# Mutating a minibinder against a carboxymuconolactone decarboxylase family protein

The target is a carboxymuconolactone decarboxylase family protein from unclassified Sorangiineae, possibly a single domain of it.

Target sequence: MPIQTGFVVHTAETAPEGSRPFLVGAKEQFGFVPAPMAKMASSPTVLESFLSNLPIFEKSSLSPIEREVVVMAVSVYNGCHYCVPMHTAILKRMDAPEDLINALRDGTRIGNPKLQALAEFTRRVLETRGHTGETALGAFFDAGFNQQSALDVVLGVSVFTLTTYAIRMTDAKLDPAFEAFKWTPVSGR

Starting binder sequence: QLTILEVAIAKAEKLVKTKKNSPKAKKNLKKLKKLNDDDDNDESSPKLMVLIFFEYFLFAFDDQ

The two are predicted to dock like this:
């Protein structure tokens, strides 16, 4: 018999003890447990890290739109079927330009030069695993960013690599709120 | 420098205006202010972390 590899969809009642307070809180607040939390709950430390990292990233030097550019670049690069729809919805609620949203989802050129440079640098960090090189750093700084924003991109990559890996590995199902923005990773990713 | 709770309250106040005084957005703001008033100052608490994630969810989709 093959080893069972499916990840449990946890409730507050089934979850490991360290995850239960987060799932109880989610049930009380949302009326349900969002799919990423239900899947991450097998690891109390992953669930806590996921939830605690979000407000830390929001304190970064990046503007709200710039943070979403980083998140979308990571989500598309890593092929996250949940993250891309959710952050599409966030960008629409921010009244982000439709052409920006489409460029991010499709991995194509962004018309705004500063946001394009940010997306390129984010991909460079992912591709090189941090060994970006002087040319890439120089281009990023020339676009109006600095050493603080470069490290804040690393923070966003870290937060959303954890998030996208956990969601993809566990196959967390897309919640109904995001179905309108469903997205399929490109073949071979 | 603002605390994570203070940032969350400011974001929640903006969300109430954006959602035209949605009952869910108002409830979230009230819970955040209660945590701030209780002076237990547990920024690592599960309740605070879930409320912050709920702001993210509320911002992402329209609820009435």
């Amino acid at each position: 018999m093959p080893i069972q590899t499916g990840f449990v969809v946890h409730t507050a009642e089934t979850a490991p003890e360290g995850s239960r307070p987060f799932l109880v809180g989610a049930k009380e607040q949302f009326g349900f447990v969002p799919a990423p939390m239900a899947k991450m709950a097998s690891s109390p430390t992953v669930l806590e890290s996921f939830l605690s990292n979000l407000p830390i990233f929001e304190k970064s030097s990046l503007s709200p739109i710039e943070r979403e550019v980083v998140v979308m670049a990571v989500s598309v690069y890593n092929g996250c079927h949940y993250c891309v729809p959710m952050h599409t919805a966030i960008l629409k609620r921010m009244d982000a330009p439709e052409d920006l949203i489409n460029a991010l989802r499709d991995g194509t050129r962004i018309g705004n030069p500063k946001l394009q440079a940010l997306a390129e640098f984010t991909r460079r960090v992912l591709e090189t695993r941090g060994h970006t090189g002087e040319t890439a750093l120089g281009a990023f700084f020339d676009a109006g960013f600095n050493q603080q924003s470069a490290l804040d991109v690393v923070l966003g990559v870290s937060v959303f690599t954890l998030t996208t890996y956990a969601i993809r590995m566990t196959d967390a199902k897309l919640d109904p709120a995001f179905e309108a923005f469903k997205w399929t990773p490109v073949s071979g990713r | 420098q603002l605390t994570i709770l203070e940032v969350a309250i400011a974001k929640a106040e903006k969300l109430v205006k954006t959602k035209k005084n949605s009952p869910k957005a108002k409830k979230n703001l009230k819970k955040l202010k209660k945590l701030n008033d209780d002076d237990d100052n547990d920024e690592s608490s599960p309740k605070l972390m879930v409320l912050i994630f709920f702001e993210y969810f509320l911002f992402a989709f329209d609820d009435q």

All structures and binding effects described here are computed, and none has been measured.

## 1. T18D

T18D leaves predicted binding about unchanged. The starting binder has no reliably modelled position on the target, and the new Asp18, in its first helix, forms no lasting contact. The starting sequence remains the working design.

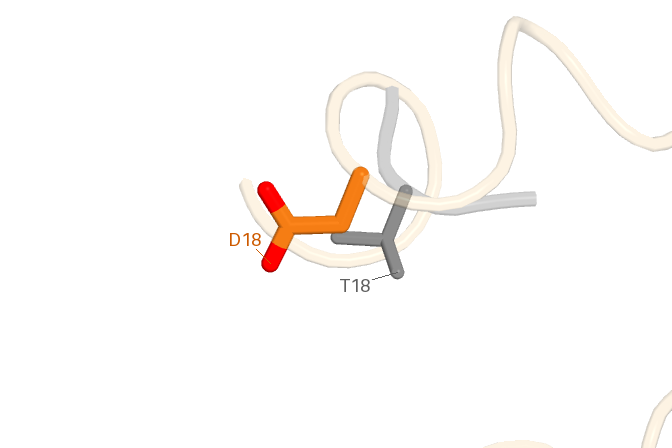
Close-up of T18D, with the old side chain in gray and the new one in orange; target residues, blue in these close-ups, are too distant to appear here. The close-ups each come from a single predicted structure, whose polar contacts are dashed; the text counts only contacts that most of the models share.

## 2. M49L

M49L is predicted to improve binding. The binder now settles into a defined position, with Leu49 of its third helix against the target's Phe22, Leu51 and Ser52. Leucine is branched and less flexible than methionine, which may suit this largely nonpolar patch. The mutant becomes the working design.

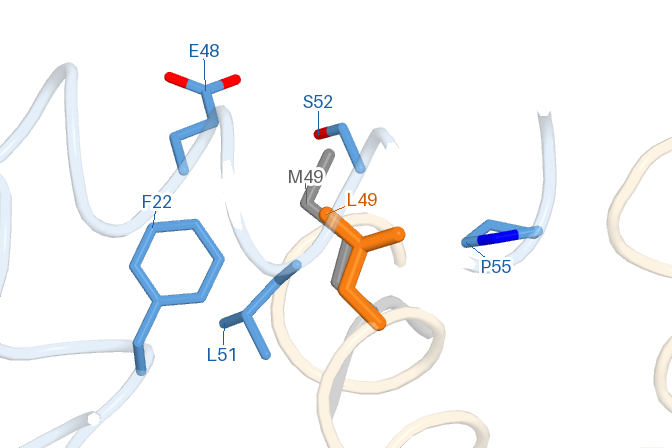
M49L beside target residues Phe22, Glu48, Leu51, Ser52 and Pro55.

## 3. L49A + Y56W + F59N

L49A + Y56W + F59N is expected to reduce affinity sharply, and the binder can no longer be placed with confidence. All three sites lie in its third helix. Alanine removes most of the Leu49 side chain. Tryptophan lacks the hydroxyl of Tyr56, which hydrogen-bonds to the target's Glu58 while the ring meets Leu54, Met86, His87 and Ile90. Asparagine replaces a ring resting on the target's Arg93. Any of these could contribute, and none is kept.

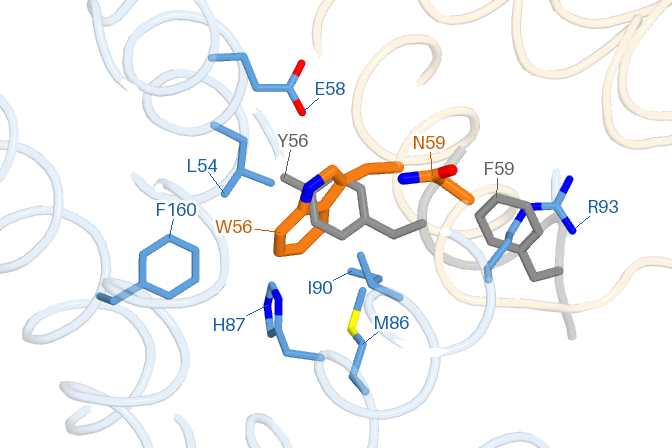
Y56W and F59N with target residues Leu54, Glu58, Met86, His87, Ile90, Arg93 and Phe160.

## 4. L49K

With L49K, the modelled interaction gets weaker and the binding position becomes uncertain. Lysine brings a charge to the spot where leucine covers the target's Phe22, Leu51 and Ser52, probably a poor exchange on such a nonpolar surface. The binder keeps Leu49.

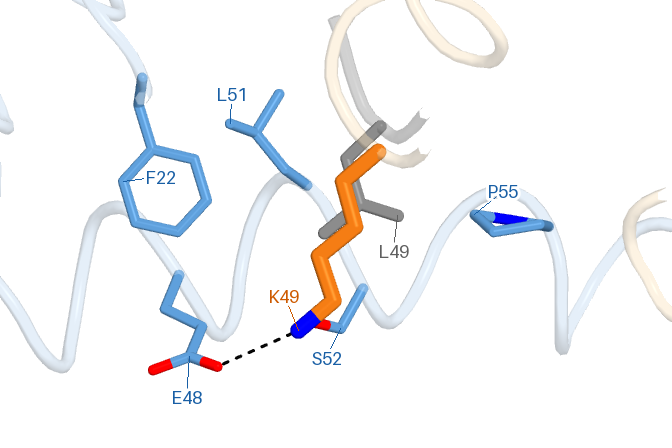
L49K with target residues Phe22, Glu48, Leu51, Ser52 and Pro55.

## 5. P46F + I52W + F59E

P46F + I52W + F59E scores far below the working design, with no dependable docked arrangement. In the binder's third helix, Pro46 lies against the target's Pro21 and Phe22, Ile52 against Pro55, and Phe59 against Arg93. The two larger rings may crowd sites that fit compact residues, though their effects cannot be separated from that of the glutamate. The mutant is dropped.

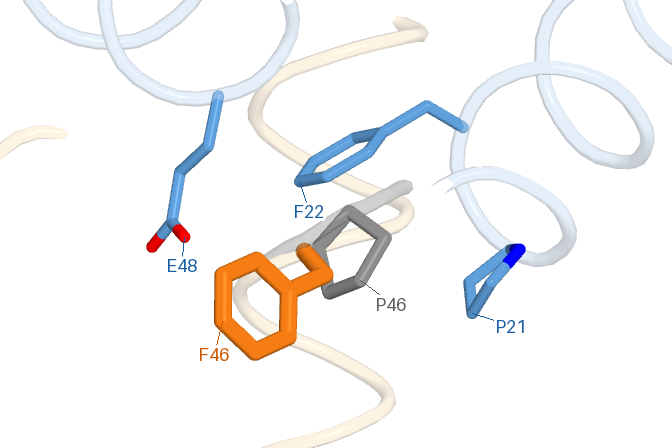
P46F near target residues Pro21, Phe22 and Glu48.

## 6. F57W

F57W makes little difference to predicted affinity. In the binder's third helix, Phe57 touches the target's Phe30, Pro34, Met86 and Phe178. Tryptophan keeps both phenylalanines but trades Pro34 and Met86 for Phe32, Asp175 and Ala177. This aromatic area seems to accept either ring, and the working design stays as it is.

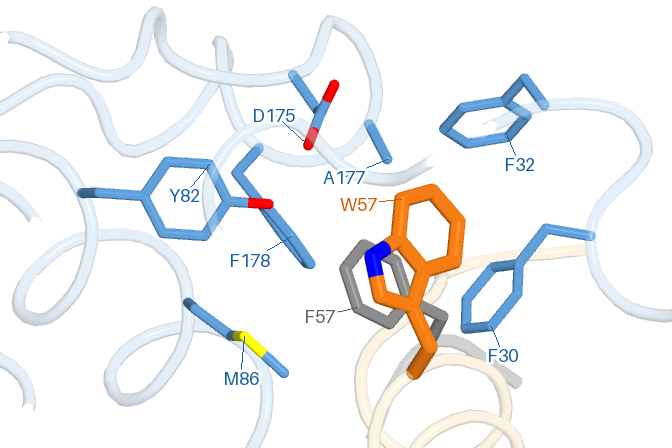
F57W among target residues Phe30, Phe32, Tyr82, Met86, Asp175, Ala177 and Phe178.

## 7. P46E + L49F + F59H

P46E + L49F + F59H is predicted to impair binding severely, leaving the binder's placement unresolved. Glutamate puts a charge where proline meets the target's Pro21 and Phe22, phenylalanine enlarges the neighboring Leu49 contact, and histidine offers Arg93 a smaller, more polar ring. Disturbing both contacts with the target's Phe22 is a plausible cause, but an untested one. None is adopted.

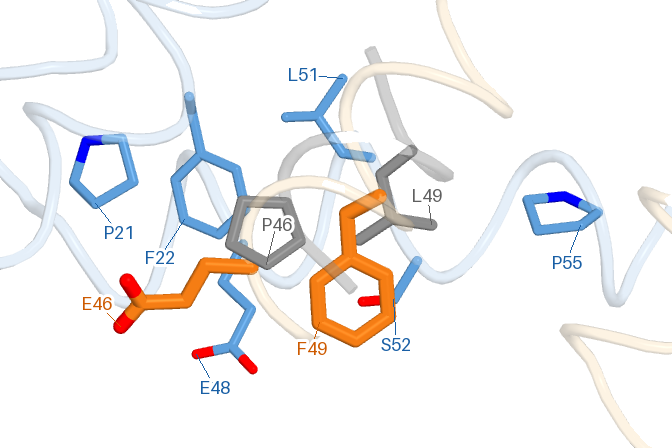
L49F and P46E with target residues Pro21, Phe22, Glu48, Leu51, Ser52 and Pro55.

## 8. F59S

F59S scores about level with the working design. The binder's Phe59 leans on the target's Arg93 and forms a backbone hydrogen bond with it, whereas serine only grazes Ala89, Ile90 and Arg93. The binder's Ala60 gains contact with Ala89, perhaps compensating. The ring appears dispensable in this background, but with no gain, Phe59 stays.

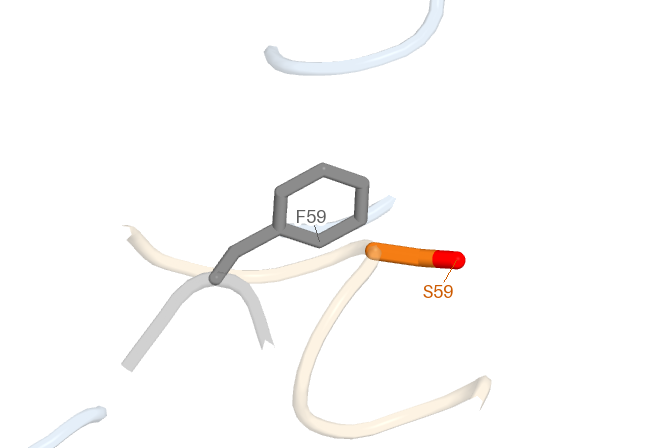
F59S with the earlier binder superimposed on the new pose, and no target residue near enough to be drawn.

## 9. F53Y + Y56K + F57W

F53Y + Y56K + F57W is expected to enhance affinity. All three sit in the binder's third helix. Tyr53 loses the target's Met86 but retains Phe30, Pro34, Met37, Phe50, Leu51 and Leu54. Lys56 replaces a hydrogen bond to Glu58 with a salt bridge, while its carbon chain still lies along Met86 and Ile90. Trp57 meets Phe30, Phe32, Met86, Ala177 and Phe178.

Elsewhere, the binder's Lys31 pairs with the target's Glu28 and touches Gln29, while the binder's Lys11 leaves Glu58. F57W alone was neutral, so the gain probably involves the other mutations or the combination. All three enter the working design.

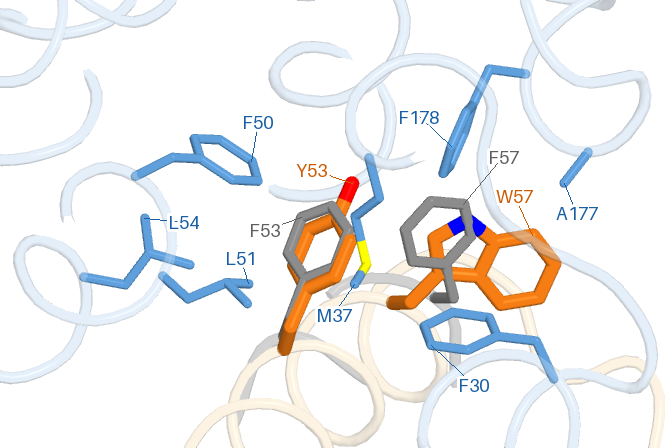
F53Y and F57W with target residues Phe30, Met37, Phe50, Leu51, Leu54, Ala177 and Phe178.

## 10. F54Y + A60V

The modelled interaction gets stronger with F54Y + A60V, both in the binder's third helix. Tyr54 keeps the ring contacts with the target's Gln29 and Phe30 and adds a hydrogen bond to the Gln29 backbone. Valine presses against Ala89, Ile90 and Arg93, which alanine only brushed. Either gain could outweigh the binder's Lys56 losing Met86 and its Trp57 losing Ala177. Both mutations are carried forward.

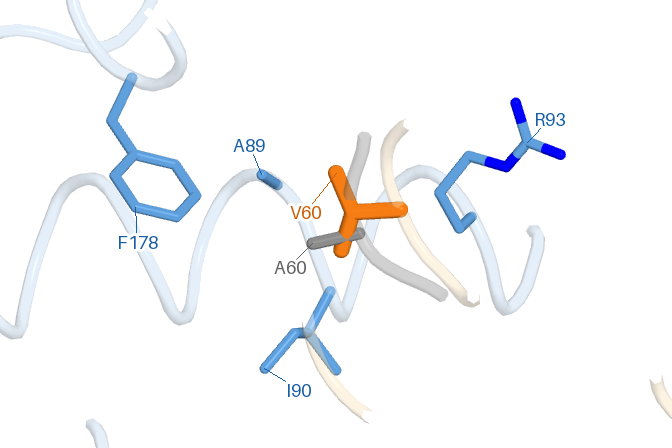
A60V against target residues Ala89, Ile90, Arg93 and Phe178.

## 11. K31A + L49F + L51A

K31A + L49F + L51A is expected to reduce affinity greatly, and no trustworthy complex emerges. The alanines strip two contacts from the target's Gln29: those of Lys31, a hydrogen-bond partner in the binder's second helix, and Leu51 in its third. Phenylalanine may also fit the Leu49 site poorly, although it has only been tried with other mutations. The working design is unchanged.

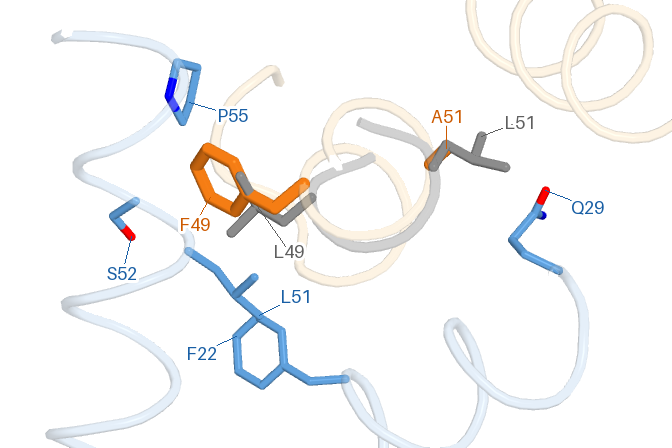
L49F and L51A with target residues Phe22, Gln29, Leu51, Ser52 and Pro55.

## 12. V7M + K19R + I52V

V7M + K19R + I52V scores above the working design and replaces it. In the binder's first helix, Met7 reaches the target's Glu58 and Lys59, where valine had no lasting contact. Arg19, like the lysine before it, puts a positive charge near the target's Arg93. The smaller Val52 still touches Pro55. The binder's Lys56 also regains Met86, and its Asp62 forms a backbone hydrogen bond with Arg93. Methionine's reach is a reasonable explanation, but it is not isolated.

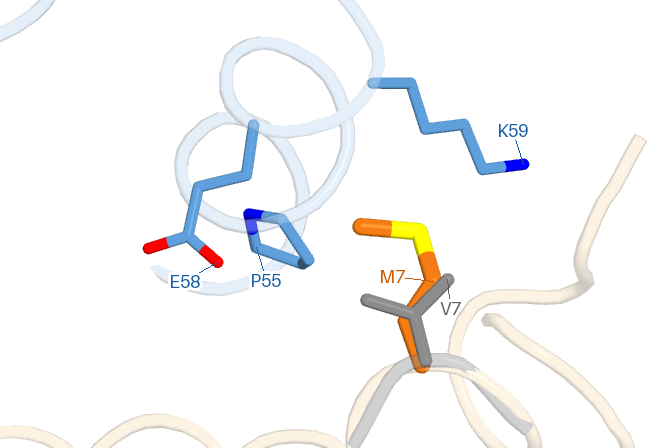
V7M beside target residues Pro55, Glu58 and Lys59.

## 13. T3S + I4H

T3S + I4H is predicted to impair binding. In the binder's opening loop, serine only skims the target's Lys59, as threonine did. His4, in the first helix, keeps isoleucine's contact with Pro55 and adds Ile56 and Lys59. These extra contacts do not explain the decline, though a polar ring may suit Pro55 less well. Neither mutation is retained.

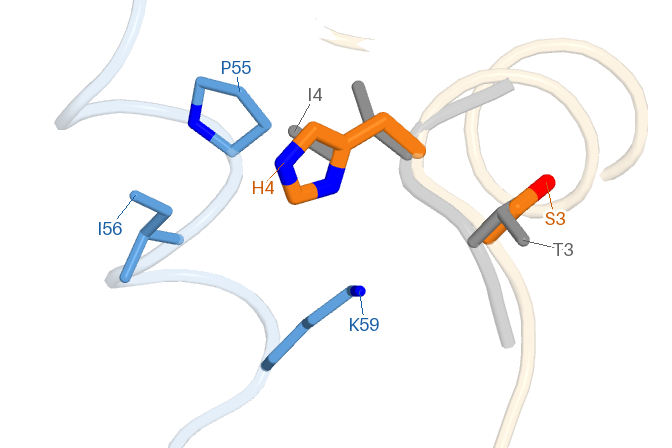
I4H and T3S near target residues Pro55, Ile56 and Lys59.

## 14. T3S + I4H + F59M

With T3S + I4H + F59M, the modelled interaction gets much weaker. The binder's Ser3 makes no stable contact, and His4 touches the target's Pro55 and Lys59. By now the binder's Phe59 covers both Arg93 and Met94; methionine shifts to Ile90, keeping the backbone hydrogen bond to Arg93.

The binder's Tyr53 and Lys56 both lose Met86, and Lys56 also loses Ile90, despite new contacts with the target's Leu54, Ala177 and Phe178. F59M seems to deepen the previous mutant's loss, and the set is discarded.

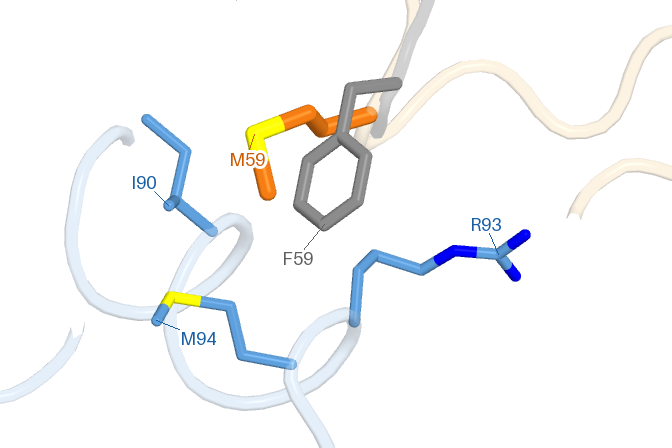
F59M with target residues Ile90, Arg93 and Met94.

## 15. L2K + I4H + F59M

L2K + I4H + F59M also falls far below the working design in predicted binding. Like leucine, Lys2 in the binder's opening loop hardly meets the target's Lys59. His4 again touches Pro55 and Lys59, while Met59 lies on Ile90 and Met94. The binder's Tyr53 and Lys56 again lose Met86, and Val50 loses Gln29. The shared I4H + F59M pair is the likely cause, and nothing is kept.

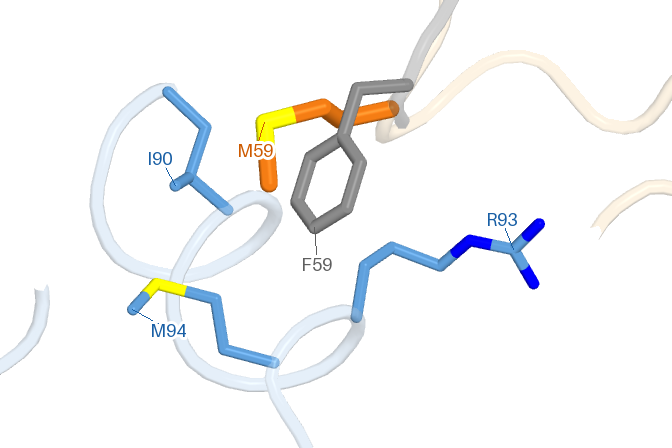
F59M, from the mutant also carrying L2K and I4H, with target residues Ile90, Arg93 and Met94.

## 16. F59M

F59M alone is expected to reduce affinity, though less than in the combinations. Methionine touches the target's Ile90 and Met94 and preserves the backbone hydrogen bond, but no longer rests on Arg93. The binder's Val60 gains Phe178, while its Tyr53 loses Met86 and its Phe61 loses Ala177 and Phe178. Since serine was tolerated earlier, the cost may reflect this rearrangement in the newer background more than a strict need for a ring. Phe59 stays.

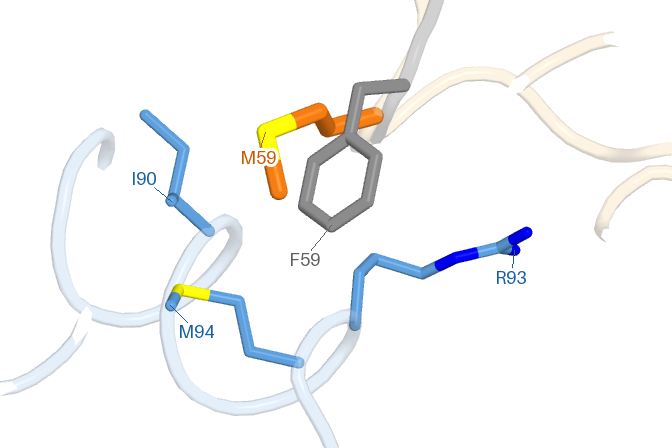
The single mutation F59M beside target residues Ile90, Arg93 and Met94.

## 17. R19I + Y53H + K56L

R19I + Y53H + K56L is predicted to impair binding heavily, and the binder has no reliable placement. Isoleucine removes a like charge near the target's Arg93, which should in principle help. However, histidine puts a smaller, more polar ring into the hydrophobic site of Tyr53, and leucine cannot form the salt bridge to the target's Glu58. These two losses are the likelier causes, and the mutant is set aside.

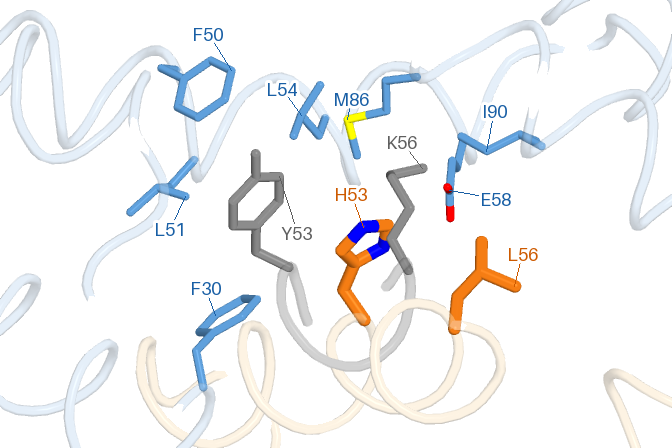
Y53H and K56L, superimposed on the working design's pose, with target residues Phe30, Phe50, Leu51, Leu54, Glu58, Met86 and Ile90.

## What the predictions favor

The best design is mutant 12, carrying V7M + K19R + M49L + I52V + F53Y + F54Y + Y56K + F57W + A60V. Its predicted binding is far better than that of the start, and its interface is modelled with confidence.

Final binder sequence: QLTILEMAIAKAEKLVKTRKNSPKAKKNLKKLKKLNDDDDNDESSPKLLVLVYYEKWLFVFDDQ

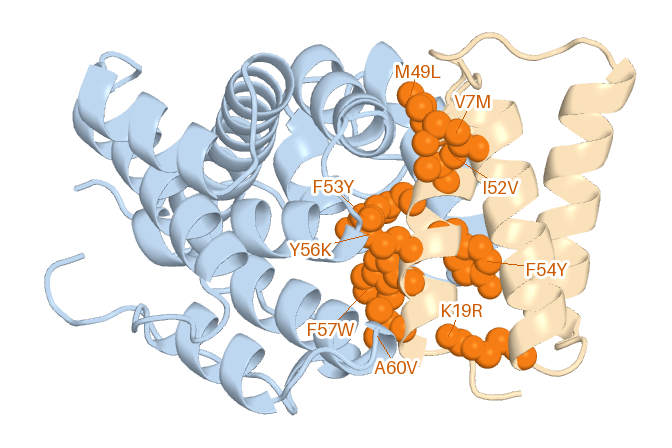
The final complex, with the target in pale blue, the binder in pale orange and side chains that differ from the start as orange spheres.

The predictions favor a binder whose third helix lays nonpolar side chains across the target. Leu49, supported by Pro46 and Val50, covers the target's Phe22 region. Large aromatics suit the center: the binder's Tyr53 sits among Phe30, Pro34, Met37, Phe50, Leu51, Leu54 and Met86, with Tyr54 on Gln29 and Phe30, and Trp57 between Phe30 and Phe178. Farther along, the binder's Phe59, Val60 and Phe61 cover the target's Arg93 and Met94, Ala89 and Ile90, and Ala177 and Phe178, respectively.

Around this core, the favored design matches polar partners. Its Lys11 and Lys56 pair with the target's Glu58, its Glu43 pairs with Lys59, and its Lys31 hydrogen-bonds to Gln29. Aliphatic Ile4 and Val52 rest on the target's Pro55, with Met7 reaching Glu58 and Lys59.

The clearest things to avoid are lysine at binder position 49 and methionine at 59, each predicted to weaken binding on its own. Histidine at 4 or 53, replacing Pro46, and trimming the residues that contact the target's Gln29 also look unfavorable, though only from combined mutations.